# Editing the interface of a nanobody against a bacterial glutaredoxin

The starting design was a 120-residue nanobody, modelled against a bacterial glutaredoxin with both its complementarity-determining regions (CDRs) and its framework in contact. Structures and binding effects alike were computed, not measured.

Target sequence: MDVKEETSAAKKLGAEKARELIKSASRIVVMKGKKVTTFDRKQDKPSEDEMLAAMLGTTGNLRAPTVVRGKTVLVGFNAEIYEEFLG

Starting nanobody: QVQLVESGGALVQPGGSLRLSCAASGFTDSNYLMSWYRQAPGKEREWVAAINKKGNFISYEDSVKGRFTISRDDARNTVYLQMNSLKPEDTAVYYCARVGRVGGVRRLYWGQGTQVTVSS

Predicted complex (target, then binder):
């Protein structure tokens, strides 16, 4: 199973990359500090703006790390979640 | 007994370098994702860097990219953090961490921390 880290080269490209990920993913998991927010696009029907606000940092860049596994996108870092997905 | 032990913290001048080590022992599972965190006085502990078992997934928090390098020596069960071009804002207690399983329960394990102080 392939895992690919996604990064943005410039802050104006962060939103564009995030929109690409939103379009292709069925689930987006955002990890910030102790907080983990999961967007399941089929069940929760989150708005694009809501997902972008969670995925981007205050500078507009895609928050590091961002990785893709299948139809799931992970944004930010949580060691327990990463062990489950990358292990 | 699982254990993580950090070492290498010191007082250094701005622009200086340090190499931190994290020695792991007692883990019996195949879980090898290792990470570094840091905690400045009065602030939350924040993630700094991570490396997986194979060494082919390596990632850094934005403020340390290009200055810090994480690496591992599997023969010694040790992970390193090479810190170059140190700045006063890098002052913190640095912790290493990994997930382990005890009795089938996944837990995040921490070391005791090592103090890094960057001051002129």
């Amino acid at each position: 199973m392939d895992v690919k880290e996604e990064t943005s080269a410039a802050k104006k490209l962060g939103a564009e990359k995030a929109r690409e990920l939103i379009k292709s993913a069925s689930r987006i998991v955002v990890m910030k500090g102790k907080k983990v927010t999961t967007f399941d696009r089929k069940q929760d029907k989150p708005s694009e703006d809501e997902m972008l606000a969670a995925m981007l940092g205050t500078t507009g860049n895609l928050r590091a790390p961002t990785v893709v596994r299948g139809k799931t996108v992970l944004v930010g870092f949580n060691a327990e979640i990463y062990e489950e997905f990358l292990g | 007994q699982v254990q993580l032990v950090e070492s290498g913290g010191a007082l250094v001048q701005p622009g200086g370098s340090l190499r931190l080590s994290c020695a792991a022992s007692g883990f019996t599972d195949s879980n090898y994702l290792m990470s570094w965190y840091r905690q400045a006085p009065g602030k939350e502990r924040e993630w700094v860097a991570a490396i997986n078992k194979k060494g082919n997934f390596i990632s850094y928090e934005d403020s340390v990219k290009g200055r810090f390098t994480i690496s591992r020596d599997d023969a010694r069960n040790t992970v390193y953090l090479q810190m170059n071009s140190l700045k006063p804002e890098d002052t913190a207690v640095y912790y290493c961490a990994r997930v382990g399983r005890v009795g089938g329960v996944r837990r995040l394990y921490w070391g005791q921390g090592t103090q890094v102080t960057v001051s002129s």

Numbering is sequential along each chain, and residues belong to the nanobody unless assigned to the target. L33, S35, Y37, W47 and A50 gathered around target F77, while F57 lay against target V67, Y82 and L86. V99 rested on the helix bearing target A79, E80 and E83. Hydrogen bonds joined S59 to target E5, the L33 backbone to target E83, and R106 to the backbone of target E80. Each mutant was built from and compared with the current lead, initially this design.

## S59T + R107H

S59 contacted target E5 and P65, while R107 in CDR3 grazed target E80. With both edits, the nanobody was predicted to bind about as before, and neither was kept. Threonine preserved serine's contacts, probably because it retains the hydroxyl. The R106 hydrogen bond disappeared without evident cost.

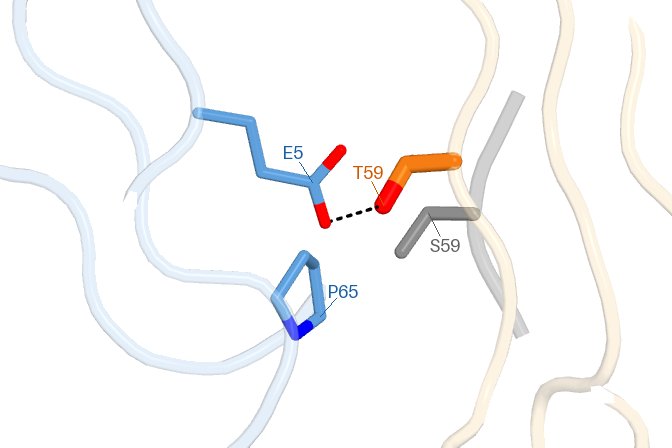
S59T beside target E5 and P65, with the old side chain gray, the new one orange and target residues blue. Each close-up shows one of several predicted models, with close polar atoms joined by dashes; the discussion ignores those that don't recur across predictions.

## A50I + R106Y

A50 in CDR2 touched target F77, and R106 bonded to the backbone of target E80. These edits weakened predicted affinity. The mutant could not be placed reliably, so crowding by the larger isoleucine remained only a conjecture.

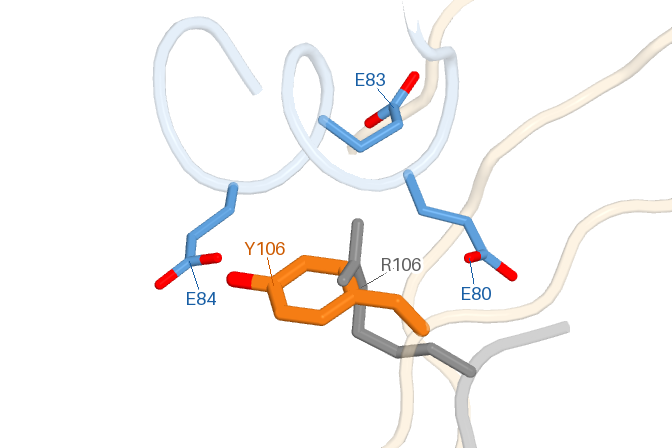
R106Y, laid onto the earlier design's pose, with target E80, E83 and E84.

## V99H

V99 in CDR3 sat against target A79, E80 and E83. Carrying histidine there, the nanobody was impaired in modelled binding. No dependable structure emerged to show why.

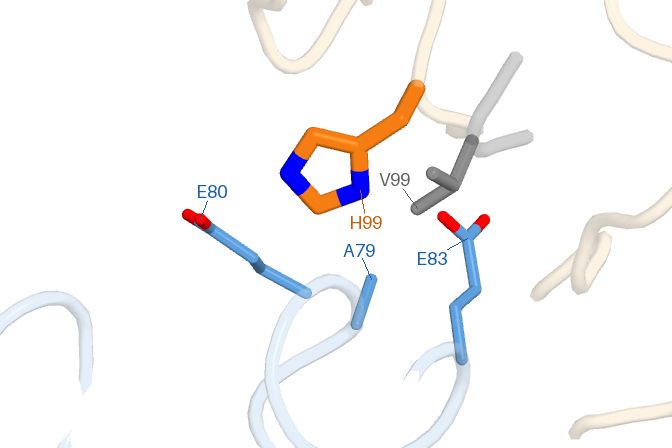
V99H with target A79, E80 and E83.

## N31D + L108F

N31 in CDR1 brushed target E83, and L108 in CDR3 skimmed target A79 and E80. The mutant was expected to bind less readily. Its placement was uncertain, although an added carboxylate might have been repelled by the acidic helix.

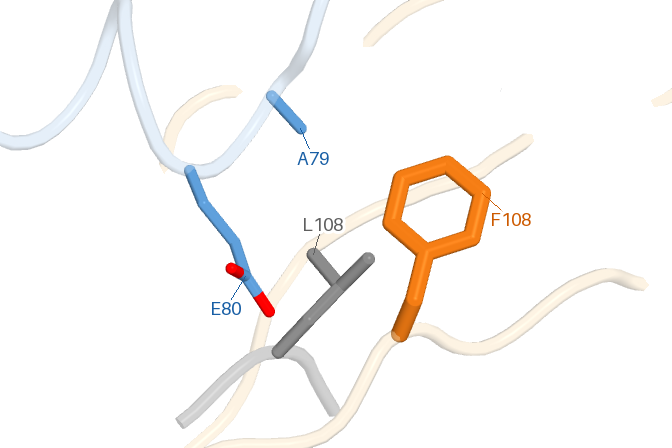
L108F with target A79 and E80.

## Y32R

Y32 in CDR1 made only marginal contact with target E83. The edit improved predicted affinity, and this mutant became the current lead. R32 lay against target E83 and formed a salt bridge with it, while the R106 hydrogen bond was lost. A long, positive side chain probably suited this carboxylate better than a neutral ring.

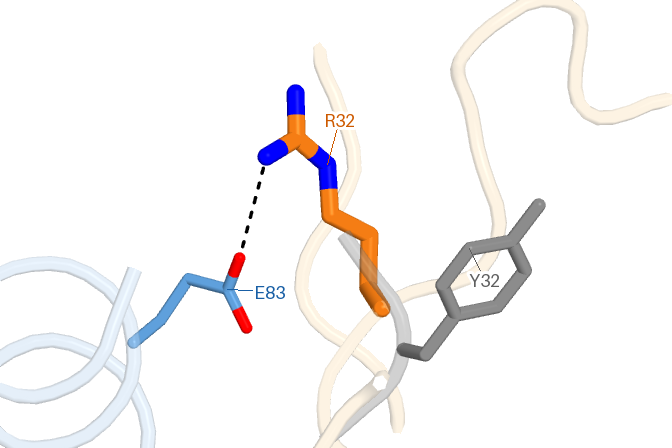
Y32R with target E83.

## V99Y + L108Q

V99 and L108 both rested on target A79 and E80, with V99 also reaching target E83. Relative to the current lead, this mutant was impaired in computed binding. Y99 kept target E80 and E83 but lost A79, which Q108 only brushed. Reduced nonpolar contact there may have contributed.

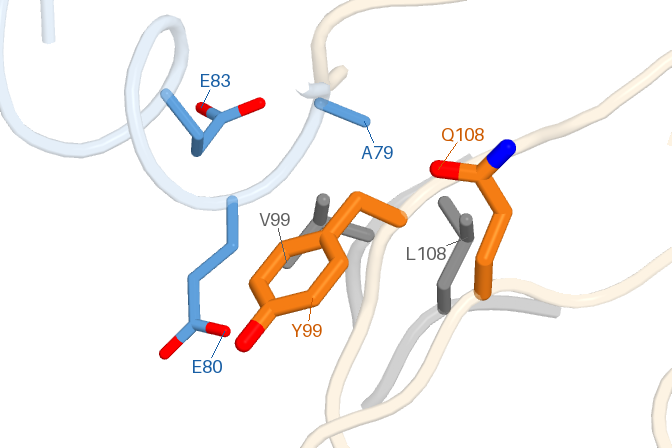
V99Y + L108Q with target A79, E80 and E83.

## K53N + F57M + R106F + R107H

F57 in CDR2 covered target V67, Y82 and L86. The others were peripheral: K53 near target G87, and both arginines near target E80. The mutant was predicted to bind less readily. Without a reliable structure, losing the ring at 57 and losing positive charge were both plausible causes.

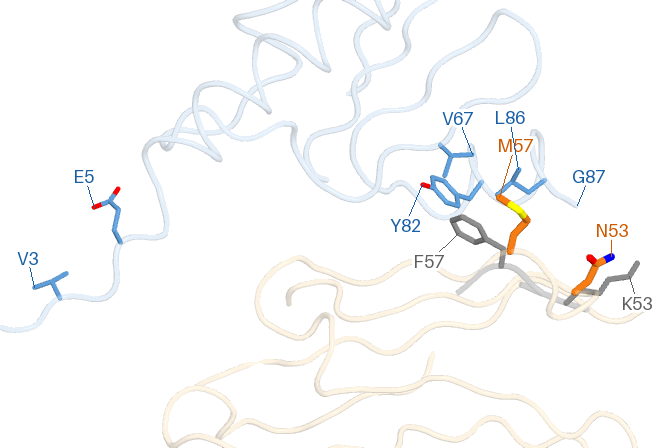
F57M + K53N with target V3, E5, V67, Y82, L86 and G87.

## R32Y + K53R

R32 held the salt bridge to target E83, while K53 grazed target G87. The pair lowered predicted affinity. Neither new residue kept a lasting contact, although the R106 hydrogen bond returned. Given the effect of Y32R alone, the missing salt bridge was the likely cause.

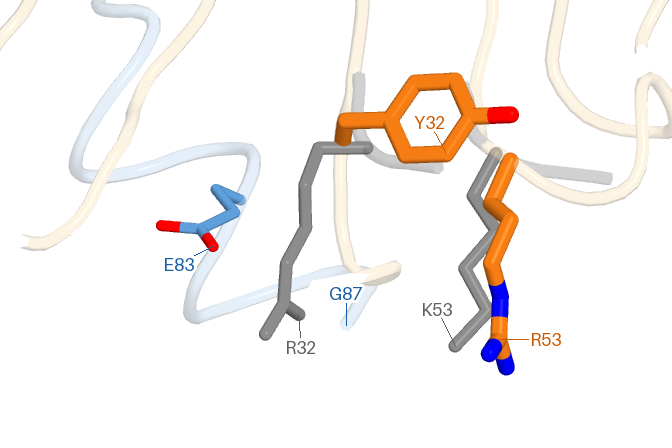
R32Y + K53R with target E83 and G87.

## L33V + S35T + I58R + L108H

In CDR1, L33 contacted target F77, Y82 and E83, and S35 touched target F77. I58 skimmed target E5, and L108 lay on target A79 and E80. With these edits, modelled binding was severely impaired. No trustworthy arrangement emerged, though β-branched residues at 33 and 35 may have fitted poorly around target F77.

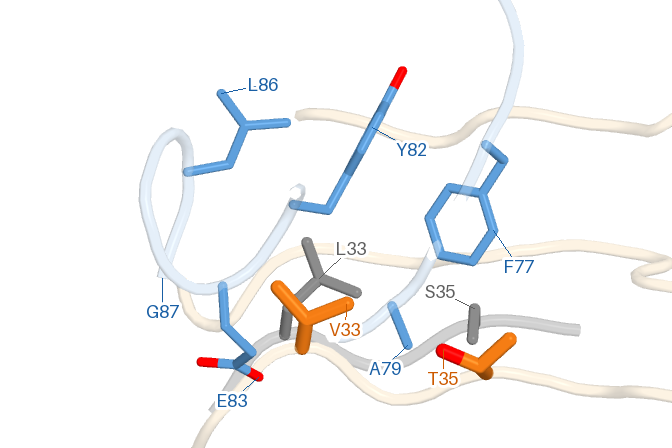
L33V + S35T with target F77, A79, Y82 and E83.

## N52W + G55R

In CDR2, N52 scarcely reached target L86, and G55 had no persistent contact. The mutant was predicted to bind more readily and became the current lead, retaining R32.

W52 spread across target Y82, E83, L86 and G87. R55 lay against target V3, paired with it backbone to backbone, and hydrogen-bonded to the backbone of target L86. N56 gained target D2, F57 exchanged target V67 and L86 for P65, and L108 lost target A79. The broad indole and long arginine probably helped by engaging both ends of the target chain, though their contributions were not separated.

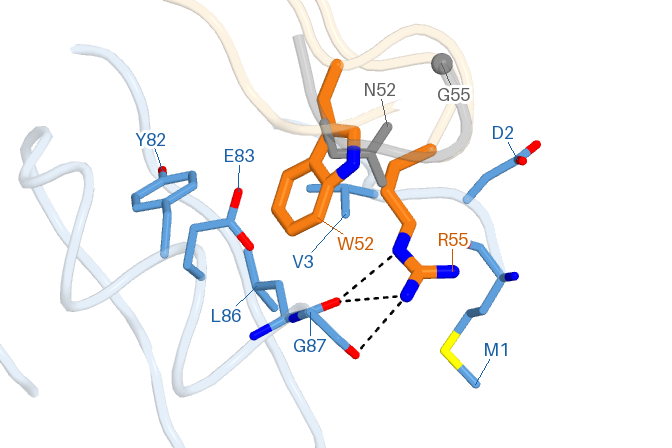
N52W + G55R with target M1, D2, V3, Y82, E83, L86 and G87.

## L33V + F57V

L33 now lay against target F77, A79 and Y82, and F57 against target V3, P65 and Y82. The edits greatly weakened predicted affinity. The complex was poorly defined, but the shorter valines may have left this largely hydrophobic surface underfilled.

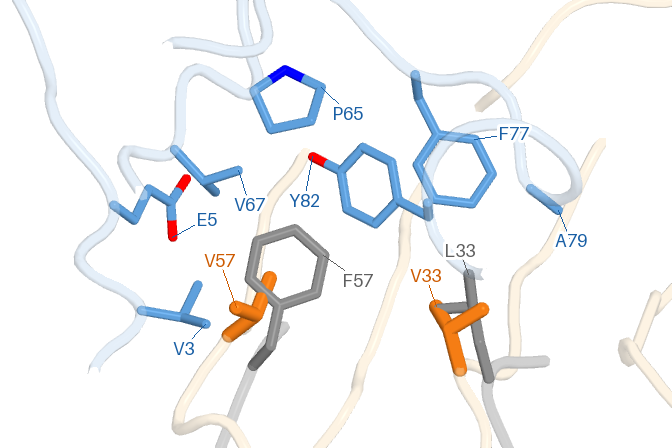
L33V + F57V with target V3, P65, F77, A79 and Y82.

## F57Y + I58W

F57 contacted target V3, P65 and Y82, whereas I58 only brushed target E5. Carrying both edits, the nanobody was strongly impaired in computed binding. Y57 hydrogen-bonded to target Y82 and traded target P65 for V67, while W58 stayed peripheral. R55 lost target V3 and N56 lost target D2, suggesting a loosened hold on the target's N-terminus.

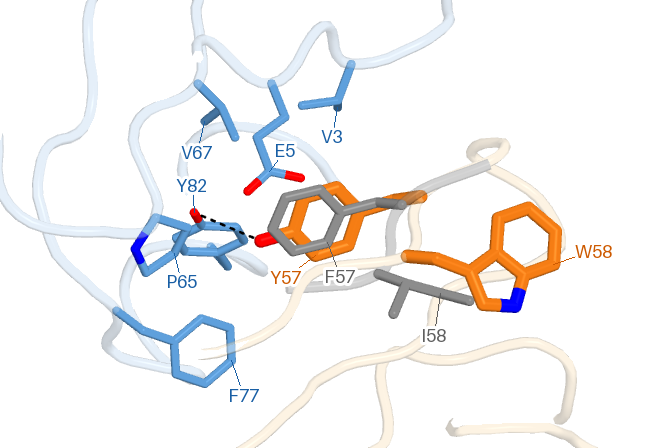
F57Y + I58W with target V3, E5, P65, V67 and Y82.

## F57Y

This edit added only a hydroxyl to the ring lying against target V3, P65 and Y82. The mutant was expected to bind far less readily. Y57 again bonded to target Y82 and touched target V67, and the neighbouring contacts with target D2 and V3 again vanished. The hydroxyl alone thus sufficed for a large loss, probably because accommodating it shifted CDR2.

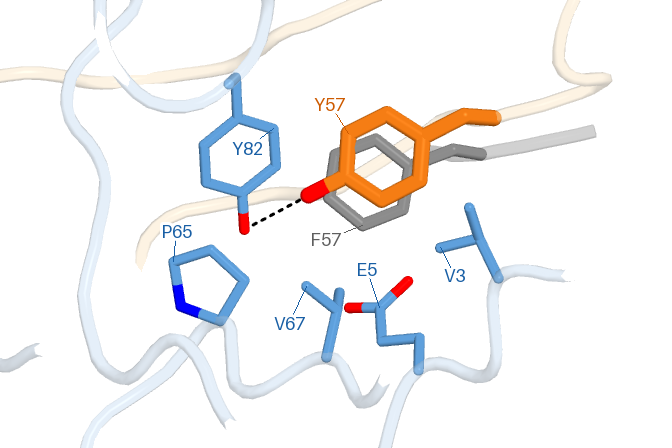
F57Y with target V3, E5, P65, V67 and Y82.

## R32G + L33K + A50V + R55K

R32 paired with target E83, L33 and A50 flanked target F77, and R55 linked target V3 and L86. Together the edits sharply reduced predicted affinity. K33 took over the salt bridge and bonded to the backbone of target G87, but gave up leucine's nonpolar contacts. V50 still touched target F77, whereas G32 and K55 were disengaged. The replacement salt bridge apparently could not offset these losses.

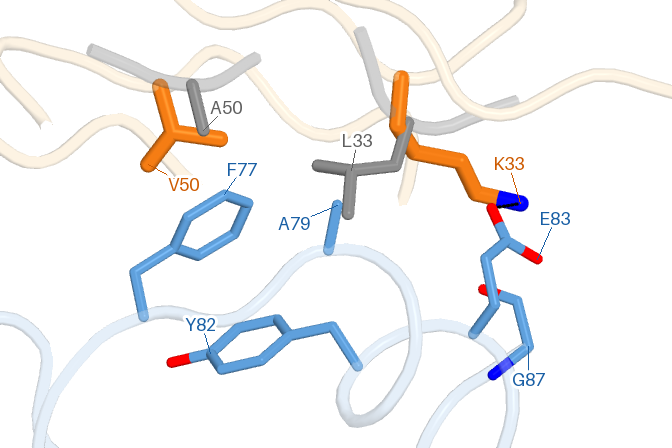
L33K + A50V with target F77, A79, Y82, E83 and G87.

## F57P + R107D

F57 sat against target V3, P65 and Y82, and R107 grazed target E80. This mutant was heavily impaired in modelled binding, and its position was unresolved. Proline might have distorted CDR2 as well as removing the aromatic ring, and aspartate might have repelled target E80.

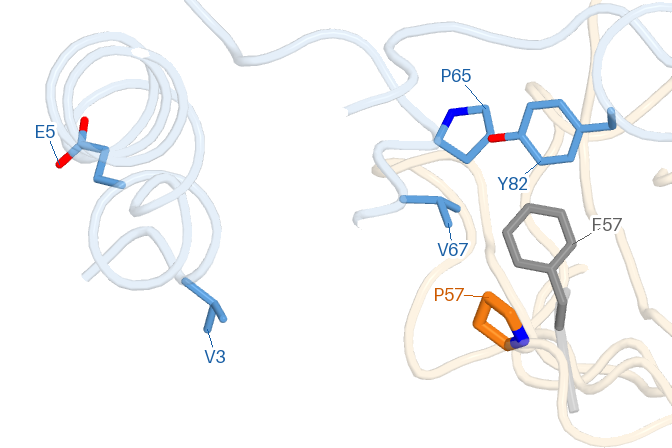
F57P with target V3, E5, P65, V67 and Y82.

## R55S + I58N

R55 bonded to the backbones of target V3 and L86, while I58 hardly reached target E5. The mutant was predicted to bind much less readily. S55 made no lasting contact, N58 remained marginal, and neighbouring residues lost target D2, P65 and G87. Serine was probably too short to span the target's termini.

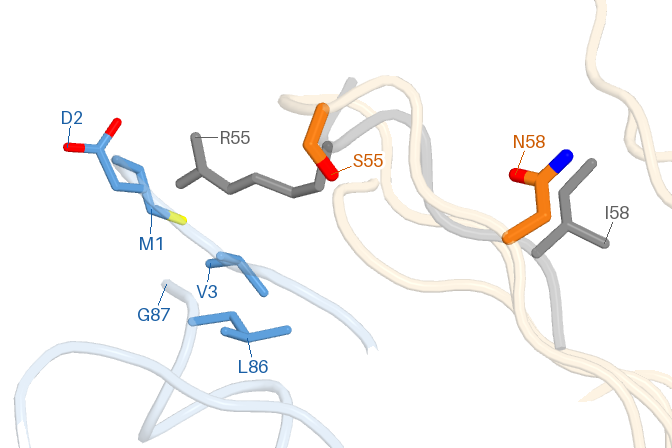
R55S + I58N with target M1, D2, V3, L86 and G87.

## R55L + N56D + F57Y + I58R

This CDR2 stretch contacted target D2, V3, P65, Y82 and L86, and brushed target E5. Replacing it greatly weakened computed affinity. L55 touched target M1 and V3 without hydrogen bonds, D56 disengaged, Y57 turned to target E5 and V67, and R58 stayed peripheral. W52 lost target E83 and G87. Repulsion between D56 and target D2 may have contributed, though F57Y alone had already been very costly.

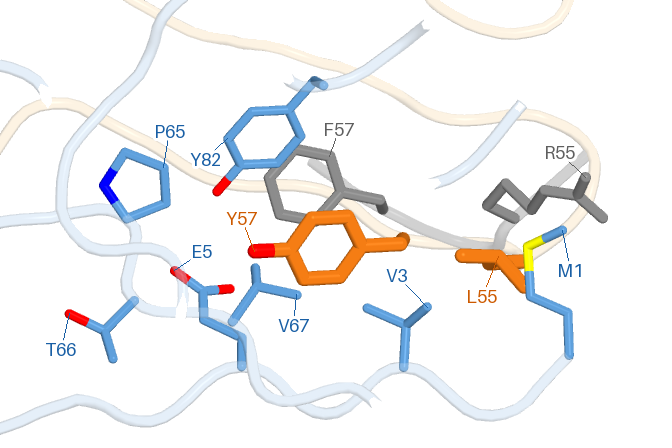
F57Y + R55L with target M1, V3, E5, P65, V67 and Y82.

## V99Y + G100D + R106Q + L108Q

In CDR3, V99 covered target A79, E80 and E83, and L108 touched target E80. R106 skimmed target E80, E83 and E84, while G100 had no stable contact. Carrying these edits, the nanobody was improved in predicted binding and became the current lead.

Y99 kept valine's contacts, D100 made no lasting contact, and both glutamines were marginal. S35 and Y37 lost target F77. These contacts did not explain the gain. Because V99Y + L108Q had been unfavourable earlier, the difference presumably lay in the accompanying edits or the remodelled CDR2.

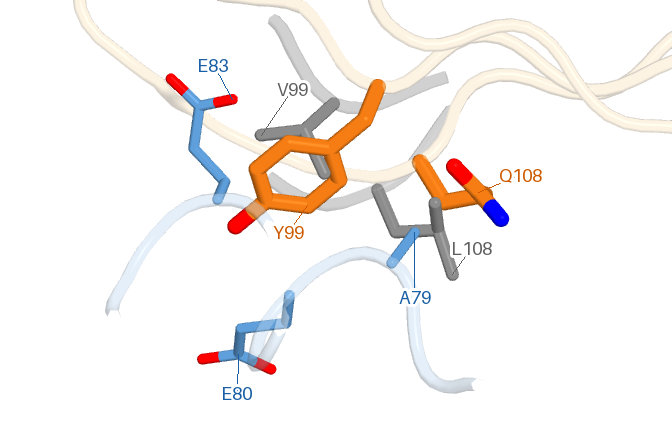
V99Y + L108Q with target A79, E80 and E83.

## W52N + R55G

W52 covered target Y82, E83, L86 and G87, and R55 now bonded to the backbones of target M1, V3, L86 and G87. With the original residues restored, the nanobody was expected to bind far less readily. N52 bonded only to the backbone of target L86, G55 was disengaged, and N56 lost target D2. Contacts gained by L33 and K53 apparently could not replace the bridge between the target's termini.

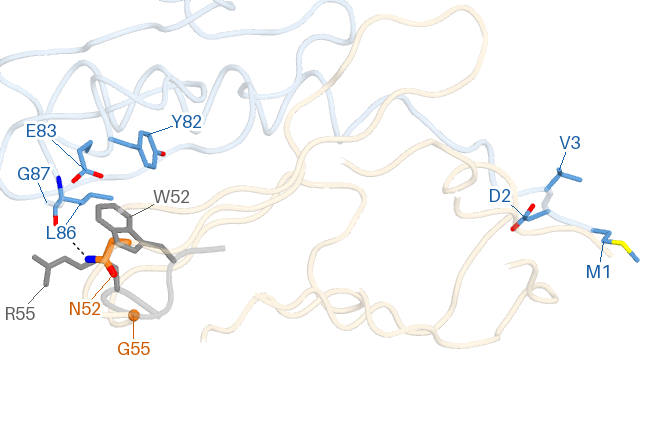
W52N + R55G with target M1, D2, V3, Y82, E83, L86 and G87.

## Y32R + N52W + G55R + V99Y + G100D + R106Q + L108Q

The best design overall carried these edits and was predicted to bind far better than the starting nanobody, although confidence in its modelled interface was only moderate.

Final nanobody: QVQLVESGGALVQPGGSLRLSCAASGFTDSNRLMSWYRQAPGKEREWVAAIWKKRNFISYEDSVKGRFTISRDDARNTVYLQMNSLKPEDTAVYYCARYDRVGGVQRQYWGQGTQVTVSS

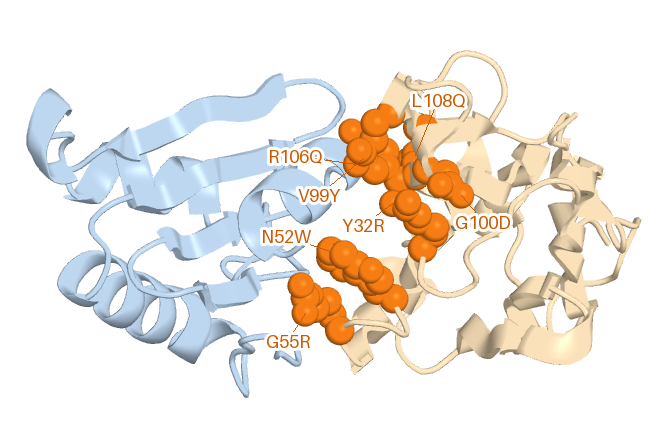
The final complex, with the target pale blue, the nanobody pale orange and side chains that differ from the start as orange spheres.

The predictions favoured a nonpolar centre, with L33, W47 and A50 around target F77 and phenylalanine at 57 against target V3, P65, V67 and Y82. Beside it, they favoured tryptophan at 52 together with arginine at 55, one covering the target's C-terminal end and the other hydrogen-bonding to backbone at both termini. Polar residues completed the rim: N56 with target D2, S59 and K65 with target E5, and D62 with target N61. Along the acidic helix, arginine was preferred to tyrosine at 32, whereas tyrosine at 99 was favoured only within the combined CDR3 change.

The clearest edits to avoid were tyrosine at 57, despite its added hydrogen bond, and histidine at 99. Every other mutant that replaced L33, A50, R55 or F57 also lost predicted affinity, although each carried several edits. Overall, the predictions favoured a binder that kept its hydrophobic centre intact, offered a positive charge to target E83 and held both ends of the target chain.